The starting design is a 94-residue minibinder that lays its first strand along its target, an HMA domain-containing protein from Burkholderiaceae.

Target sequence: MKKFCVLCSSLQTSVPDDLIDQLRTLPGVQLNRVVSGTVSVYFDGTEADLLTLLAETGWSAFHVRVSQSRTYRLL

Starting binder: GINLMMEQVEYKGENYVVVVFIERKDGKTYFQMKFDEDDPDANKRNKKLLAADFVEEGGKITLKSKKKYGVSKAQAEDYVEALKLLIRAILADQ

Folding the sequences together gives this model.
Amino acid sequence: MKKFCVLCSSLQTSVPDDLIDQLRTLPGVQLNRVVSGTVSVYFDGTEADLLTLLAETGWSAFHVRVSQSRTYRLL
Amino acid sequence: GINLMMEQVEYKGENYVVVVFIERKDGKTYFQMKFDEDDPDANKRNKKLLAADFVEEGGKITLKSKKKYGVSKAQAEDYVEALKLLIRAILADQ
């Protein structure tokens, strides 16, 4: 599974709970983290596949960006 | 172009989640960063610790503003240093 970040600029302070709940229902999507107007998910597919799934949800009302995330270790 | 990243970050033995907005303009790179506690419970929202904005130009990283959330001044300054380290790591990947 790849880690993705789902962002909407109009939601930068808070993502409504119903939008988060809709992510939980998407096939192949596992919710990871909810932070400051963004959501991290695991998804077994491409960015384009995830955007297609999001288009069928309440997220379609927003200008959504999706990117693949990394993990950093700072010493 | 603006890039968005959400990074899981280990710093001094603790885990954090950092949301990074990156914009390159006029030979400068602007970083808007939100530094939160890492809560692994997907049913919870992560707690905000710090928001900070930086500009990078010619290898120099300058803090432009910060806002702390329920942390001491000393903790906020330590988190700013963590964010500078993250900026250098992000830039090295590019």

On that strand, binder Met6 rests against the target's sheet. The binder's helix covers target Tyr72 and Leu74, while its loop residues Asp38 and Arg45 form salt bridges with target Arg33 and Asp17, respectively. All structures and outcomes here are computed, and none has been measured. Each trial makes replacements in the incumbent, the best design so far.

Trial 1 is Lys34Leu + Lys48Val. Lys34, on the binder's third strand, grazes target Gln12 and Ser36, and loop residue Lys48 has no steady partner. After these replacements, the binder is predicted to hold the target far more tightly than the start does, and it becomes the incumbent. Leu34 settles against target Leu11 and Val35, while Val48 makes only glancing contact. Covering nonpolar surface with leucine probably helps, though neither replacement is tested alone.

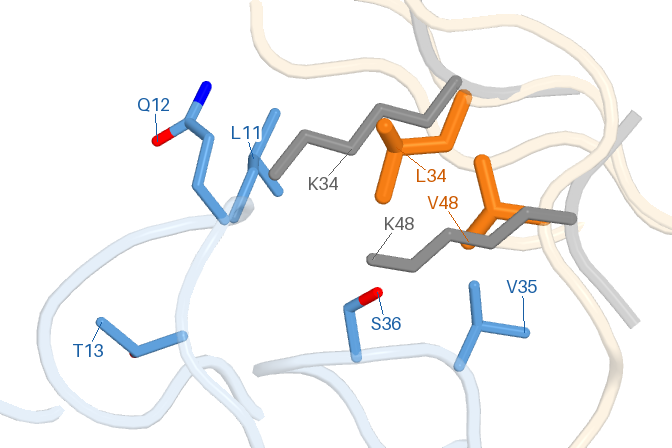
Lys34Leu + Lys48Val, with old side chains gray, new ones orange, and target residues including Leu11 and Val35 blue. Only one of the repeated predictions is pictured each time, with dashes for its possible hydrogen bonds; only those that persist from model to model count as bonds in the text.

Trial 2 is Met5Leu + Arg45Asn. First-strand Met5 touches target Tyr72. Arg45, besides its salt bridge, meets target Val34 and hydrogen-bonds to the backbone of target Val15. The modelled complex is much weaker than the incumbent's. Leu5 shifts to target Ser69, and Asn45 has no lasting contact, probably because it lacks arginine's reach and charge.

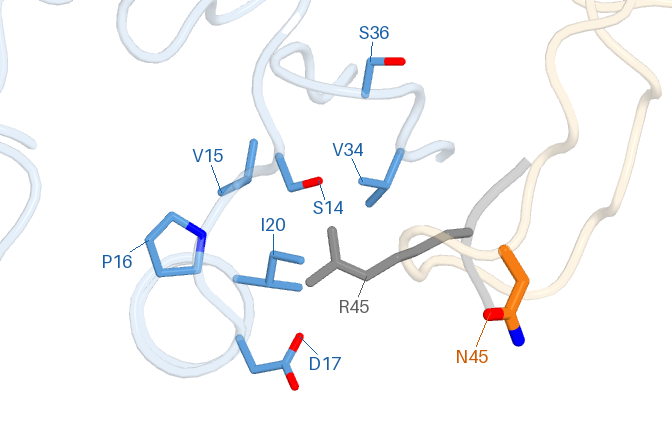
Arg45Asn with target Val15, Asp17 and Val34.

Trial 3 is Asp39Glu + Asn46Leu. These loop residues make backbone hydrogen bonds with target Arg33 and Val34, respectively, and Asn46 also touches target Val35. Following the replacements, predicted binding is enhanced, and both carry forward. The hydrogen bonds persist, and Leu46 lies against target Arg33 as well as Val35. Arginine's stem is hydrocarbon, so leucine may suit it as it suits valine.

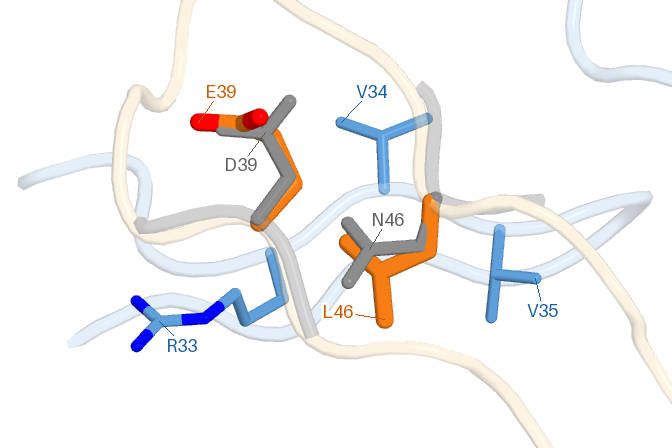
Asp39Glu + Asn46Leu with target Arg33, Val34 and Val35.

Trial 4 is Val9Trp + Lys12Met. First-strand Val9 touches target Leu74, and loop residue Lys12 pairs its backbone with target Leu75. With these replacements, binding is expected to stay about the same, so the incumbent remains. Trp9 still meets target Leu74, while Met12 loses contact. The large ring finds no new partner and apparently adds little.

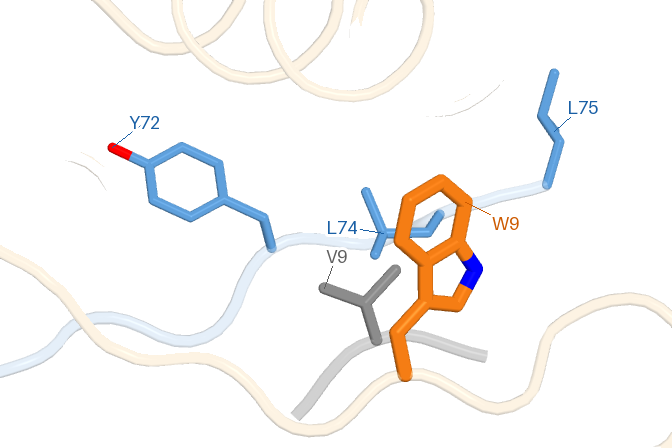
Val9Trp with target Tyr72, Leu74 and Leu75.

Trial 5 is Gln8Phe + Val19His. First-strand Gln8 only brushes the target, whereas second-strand Val19 sits against target Leu11 and Thr38. After the change, the binder's predicted hold is far looser than the incumbent's. Yet Phe8 gains contacts with target Lys3, Ser69 and Thr71, and His19 hydrogen-bonds to target Thr38. Binder Leu4 and Met6 both lose contacts, suggesting that the added bulk unseats the first strand.

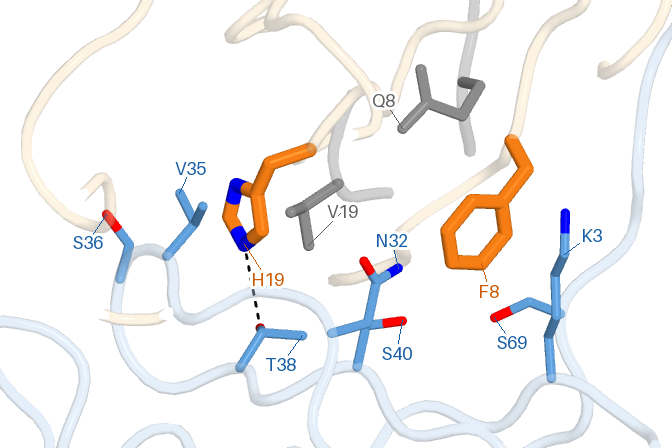
Gln8Phe + Val19His with target Lys3, Val35, Thr38 and Ser69.

Trial 6 is Leu46Gln + Ile90Trp. Leu46 covers target Arg33 and Val35, and helix residue Ile90 meets target Tyr72. This complex is computed to be much weaker than the incumbent's. Gln46 retains the loop's contacts, but Trp90 scarcely reaches the tyrosine. A polar amide on nonpolar surface, an ill-fitting ring, or both could be responsible.

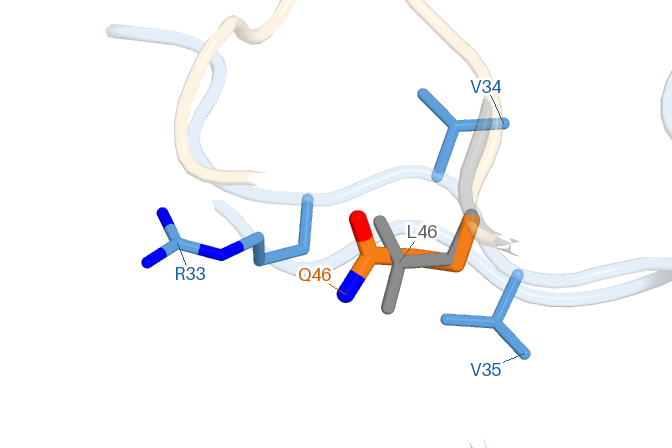
Leu46Gln with target Arg33, Val34 and Val35.

Trial 7 is Leu4Asn + Glu39Thr. First-strand Leu4 nestles among target Cys5, Val6, Leu7 and Arg65, and Glu39 has a backbone hydrogen bond with target Arg33. Predicted binding is greatly reduced. Thr39 preserves that bond, but Asn4 keeps only target Leu7, so lost hydrophobic packing is the likelier cause.

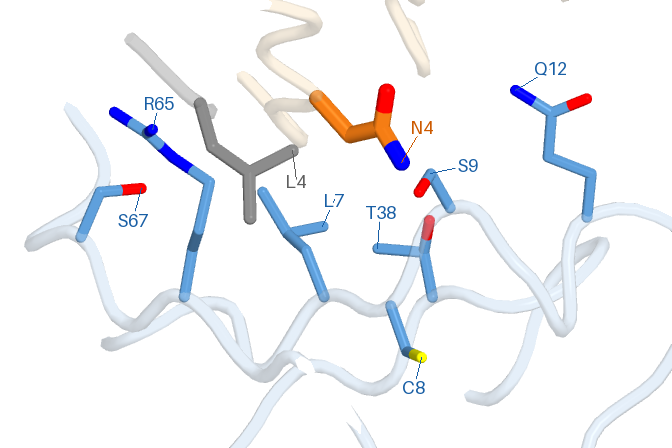
Leu4Asn with target Leu7, Thr38 and Arg65.

Trial 8 is Tyr11Arg + Asp38Ser. First-strand Tyr11 leans on target Leu74, and Asp38 pairs with target Arg33. With these replacements, binding is expected to be severely compromised. Both new residues make only faint contact. Serine cannot form the salt bridge, and arginine is a poor partner for leucine, so either may contribute.

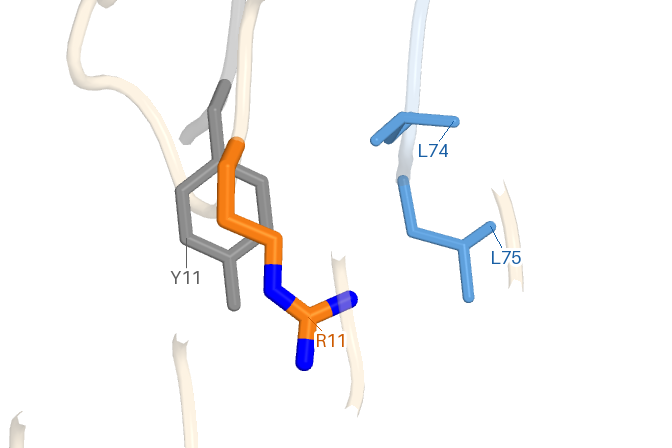
Tyr11Arg with target Leu74 and Leu75.

Trial 9 is Ile2Asp + Glu7Ala. Ile2, near the binder's amino terminus, skims target Ser67. First-strand Glu7 forms a salt bridge with target Lys3, hydrogen-bonds to the backbone of target Arg70 and touches target Tyr72. Afterward, the modelled binder holds on far more loosely than the incumbent. Asp2 has no stable contact and Ala7 keeps only the tyrosine, which suggests that glutamate's polar links matter.

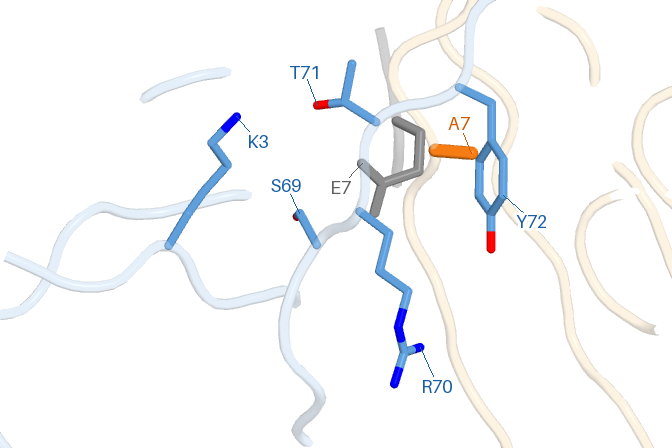
Glu7Ala with target Lys3, Arg70 and Tyr72.

Trial 10 is Met6Ile + Leu46Gly. Met6 reaches target Cys5, Arg33 and Thr38 through Ser40, while Leu46 covers target Arg33 and Val35. The predicted complex is much less tight than the incumbent's. Ile6 keeps most of methionine's neighbours, but Gly46 retains only its backbone bond. Neither touches target Arg33, and glycine may also make the loop too flexible.

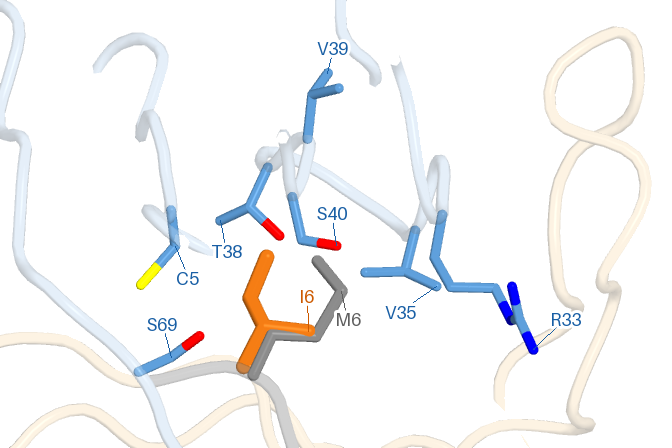
Met6Ile with target Cys5, Arg33, Thr38 and Ser40.

Trial 11 is Glu10Asp + Phe21Tyr. First-strand Glu10 pairs its backbone with target Leu74, and second-strand Phe21 lies against target Leu7 and Leu11. Following these replacements, computed binding is reduced. Both positions keep their partners, so the contacts do not explain the decline.

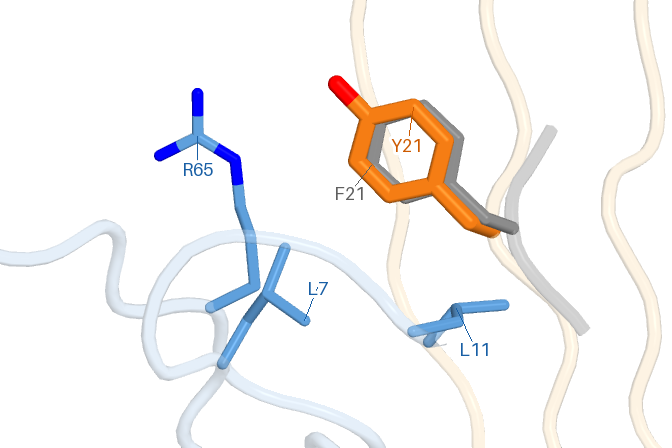
Phe21Tyr with target Leu7, Leu11 and Arg65.

Trial 12 is Gln8Glu + Ala42Pro. Gln8 lightly touches target Arg33, Thr71 and Tyr72. Loop residue Ala42 meets target Leu31 and makes a backbone hydrogen bond with target Arg24. With this pair, binding is expected to suffer. Pro42 preserves alanine's contacts and Glu8 stays peripheral, leaving no evident structural cause.

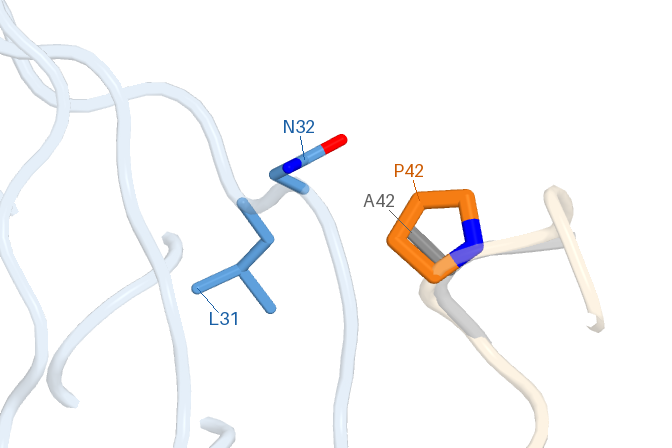
Ala42Pro with target Leu31 and Asn32.

Trial 13 is Phe21Ile + Leu46Asn. Phe21 contacts target Leu7 and Leu11, and Leu46 contacts target Arg33 and Val35. After the replacements, the binder is predicted to grip more loosely than the incumbent. Ile21 loses target Leu7, and Asn46 loses target Arg33. Restoring asparagine undoes part of trial 3, so the result fits a preference for leucine there.

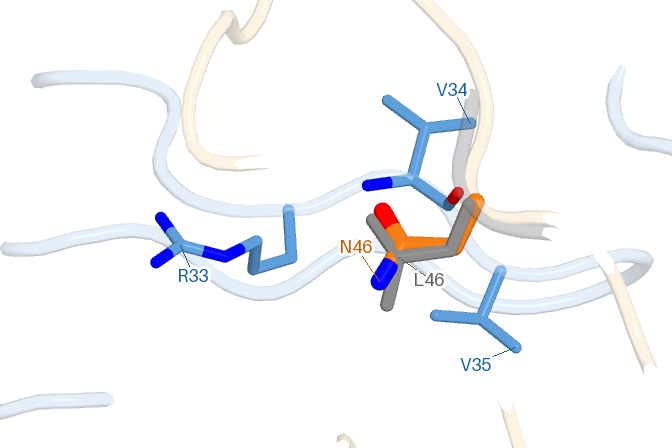
Leu46Asn with target Arg33, Val34 and Val35.

Trial 14 is Gln8His + Ala42Pro, again changing the peripheral glutamine and the alanine beside target Arg24 and Leu31. The modelled complex is about as tight as that of the incumbent, which stays. His8 makes slight contact, and Pro42 keeps alanine's partners. Since trial 12 differs only at binder position 8, its decline probably comes from glutamate.

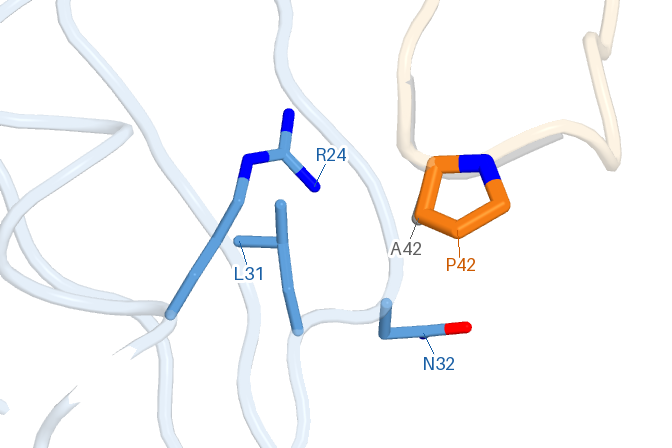
Ala42Pro with target Arg24, Leu31 and Asn32.

Trial 15 is Met6Tyr + Asp38Pro. Met6 lies on the target's sheet around Cys5 and Thr38, and Asp38 pairs with target Arg33. Predicted binding falls sharply. Tyr6 gives up target Thr38 and Val39, Pro38 loses the salt bridge, and binder Ala42 also disengages. The rigid ring may fit poorly, and proline may distort the loop.

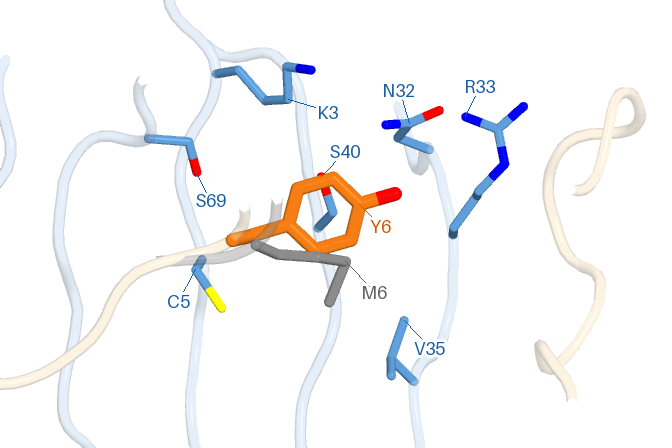
Met6Tyr with target Lys3, Cys5, Arg33 and Ser40.

Trial 16 is Phe21Met + Asp36Ala. Phe21 touches target Leu7 and Leu11, and third-strand Asp36 abuts target Val35. With these replacements, binding is expected to improve, and the variant becomes the incumbent. Met21 keeps only target Leu11. Ala36 hardly reaches target Val35, which binder Val19 and Leu34 now contact. Removing a charge beside that valine, or adding methionine's flexibility, may let the nonpolar surfaces fit better.

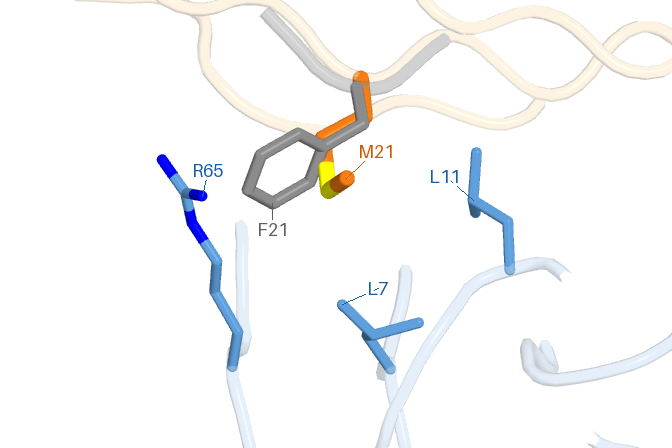
Phe21Met with target Leu7, Leu11 and Arg65.

The best design overall carries Phe21Met + Lys34Leu + Asp36Ala + Asp39Glu + Asn46Leu + Lys48Val. Its interface is modelled with confidence, and it is predicted to bind far more tightly than the start.

Final binder: GINLMMEQVEYKGENYVVVVMIERKDGKTYFQMLFAEDEPDANKRLKVLLAADFVEEGGKITLKSKKKYGVSKAQAEDYVEALKLLIRAILADQ

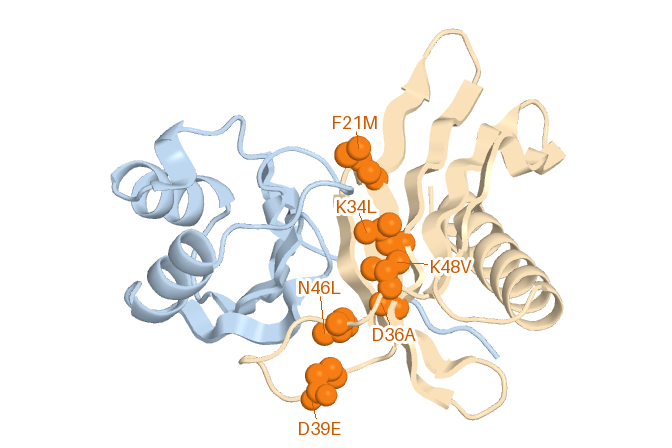
The final complex, with the target pale blue, the binder pale orange, and side chains that differ from the start as orange spheres.

The predictions favor nonpolar cover for target Leu11, Val35 and the stem of Arg33, supplied by binder Val19, Met21, Leu34 and Leu46, with a small, uncharged residue at position 36. They also favor keeping binder Leu4 and Met6 against the target's sheet, and nonpolar helix residues such as Ile90 against target Tyr72. Charged partners complete the interface: binder Glu7, Asp38 and Arg45 for target Lys3, Arg33 and Asp17, respectively.

Because the replacements come in pairs, these preferences are inferences. With that caution, the predictions argue against removing those salt bridges, placing polar residues at binder positions 4, 19 or 46, or using glycine at 46. Large rings at 6, 8, 9 or 90 show no predicted benefit, even where they add contacts.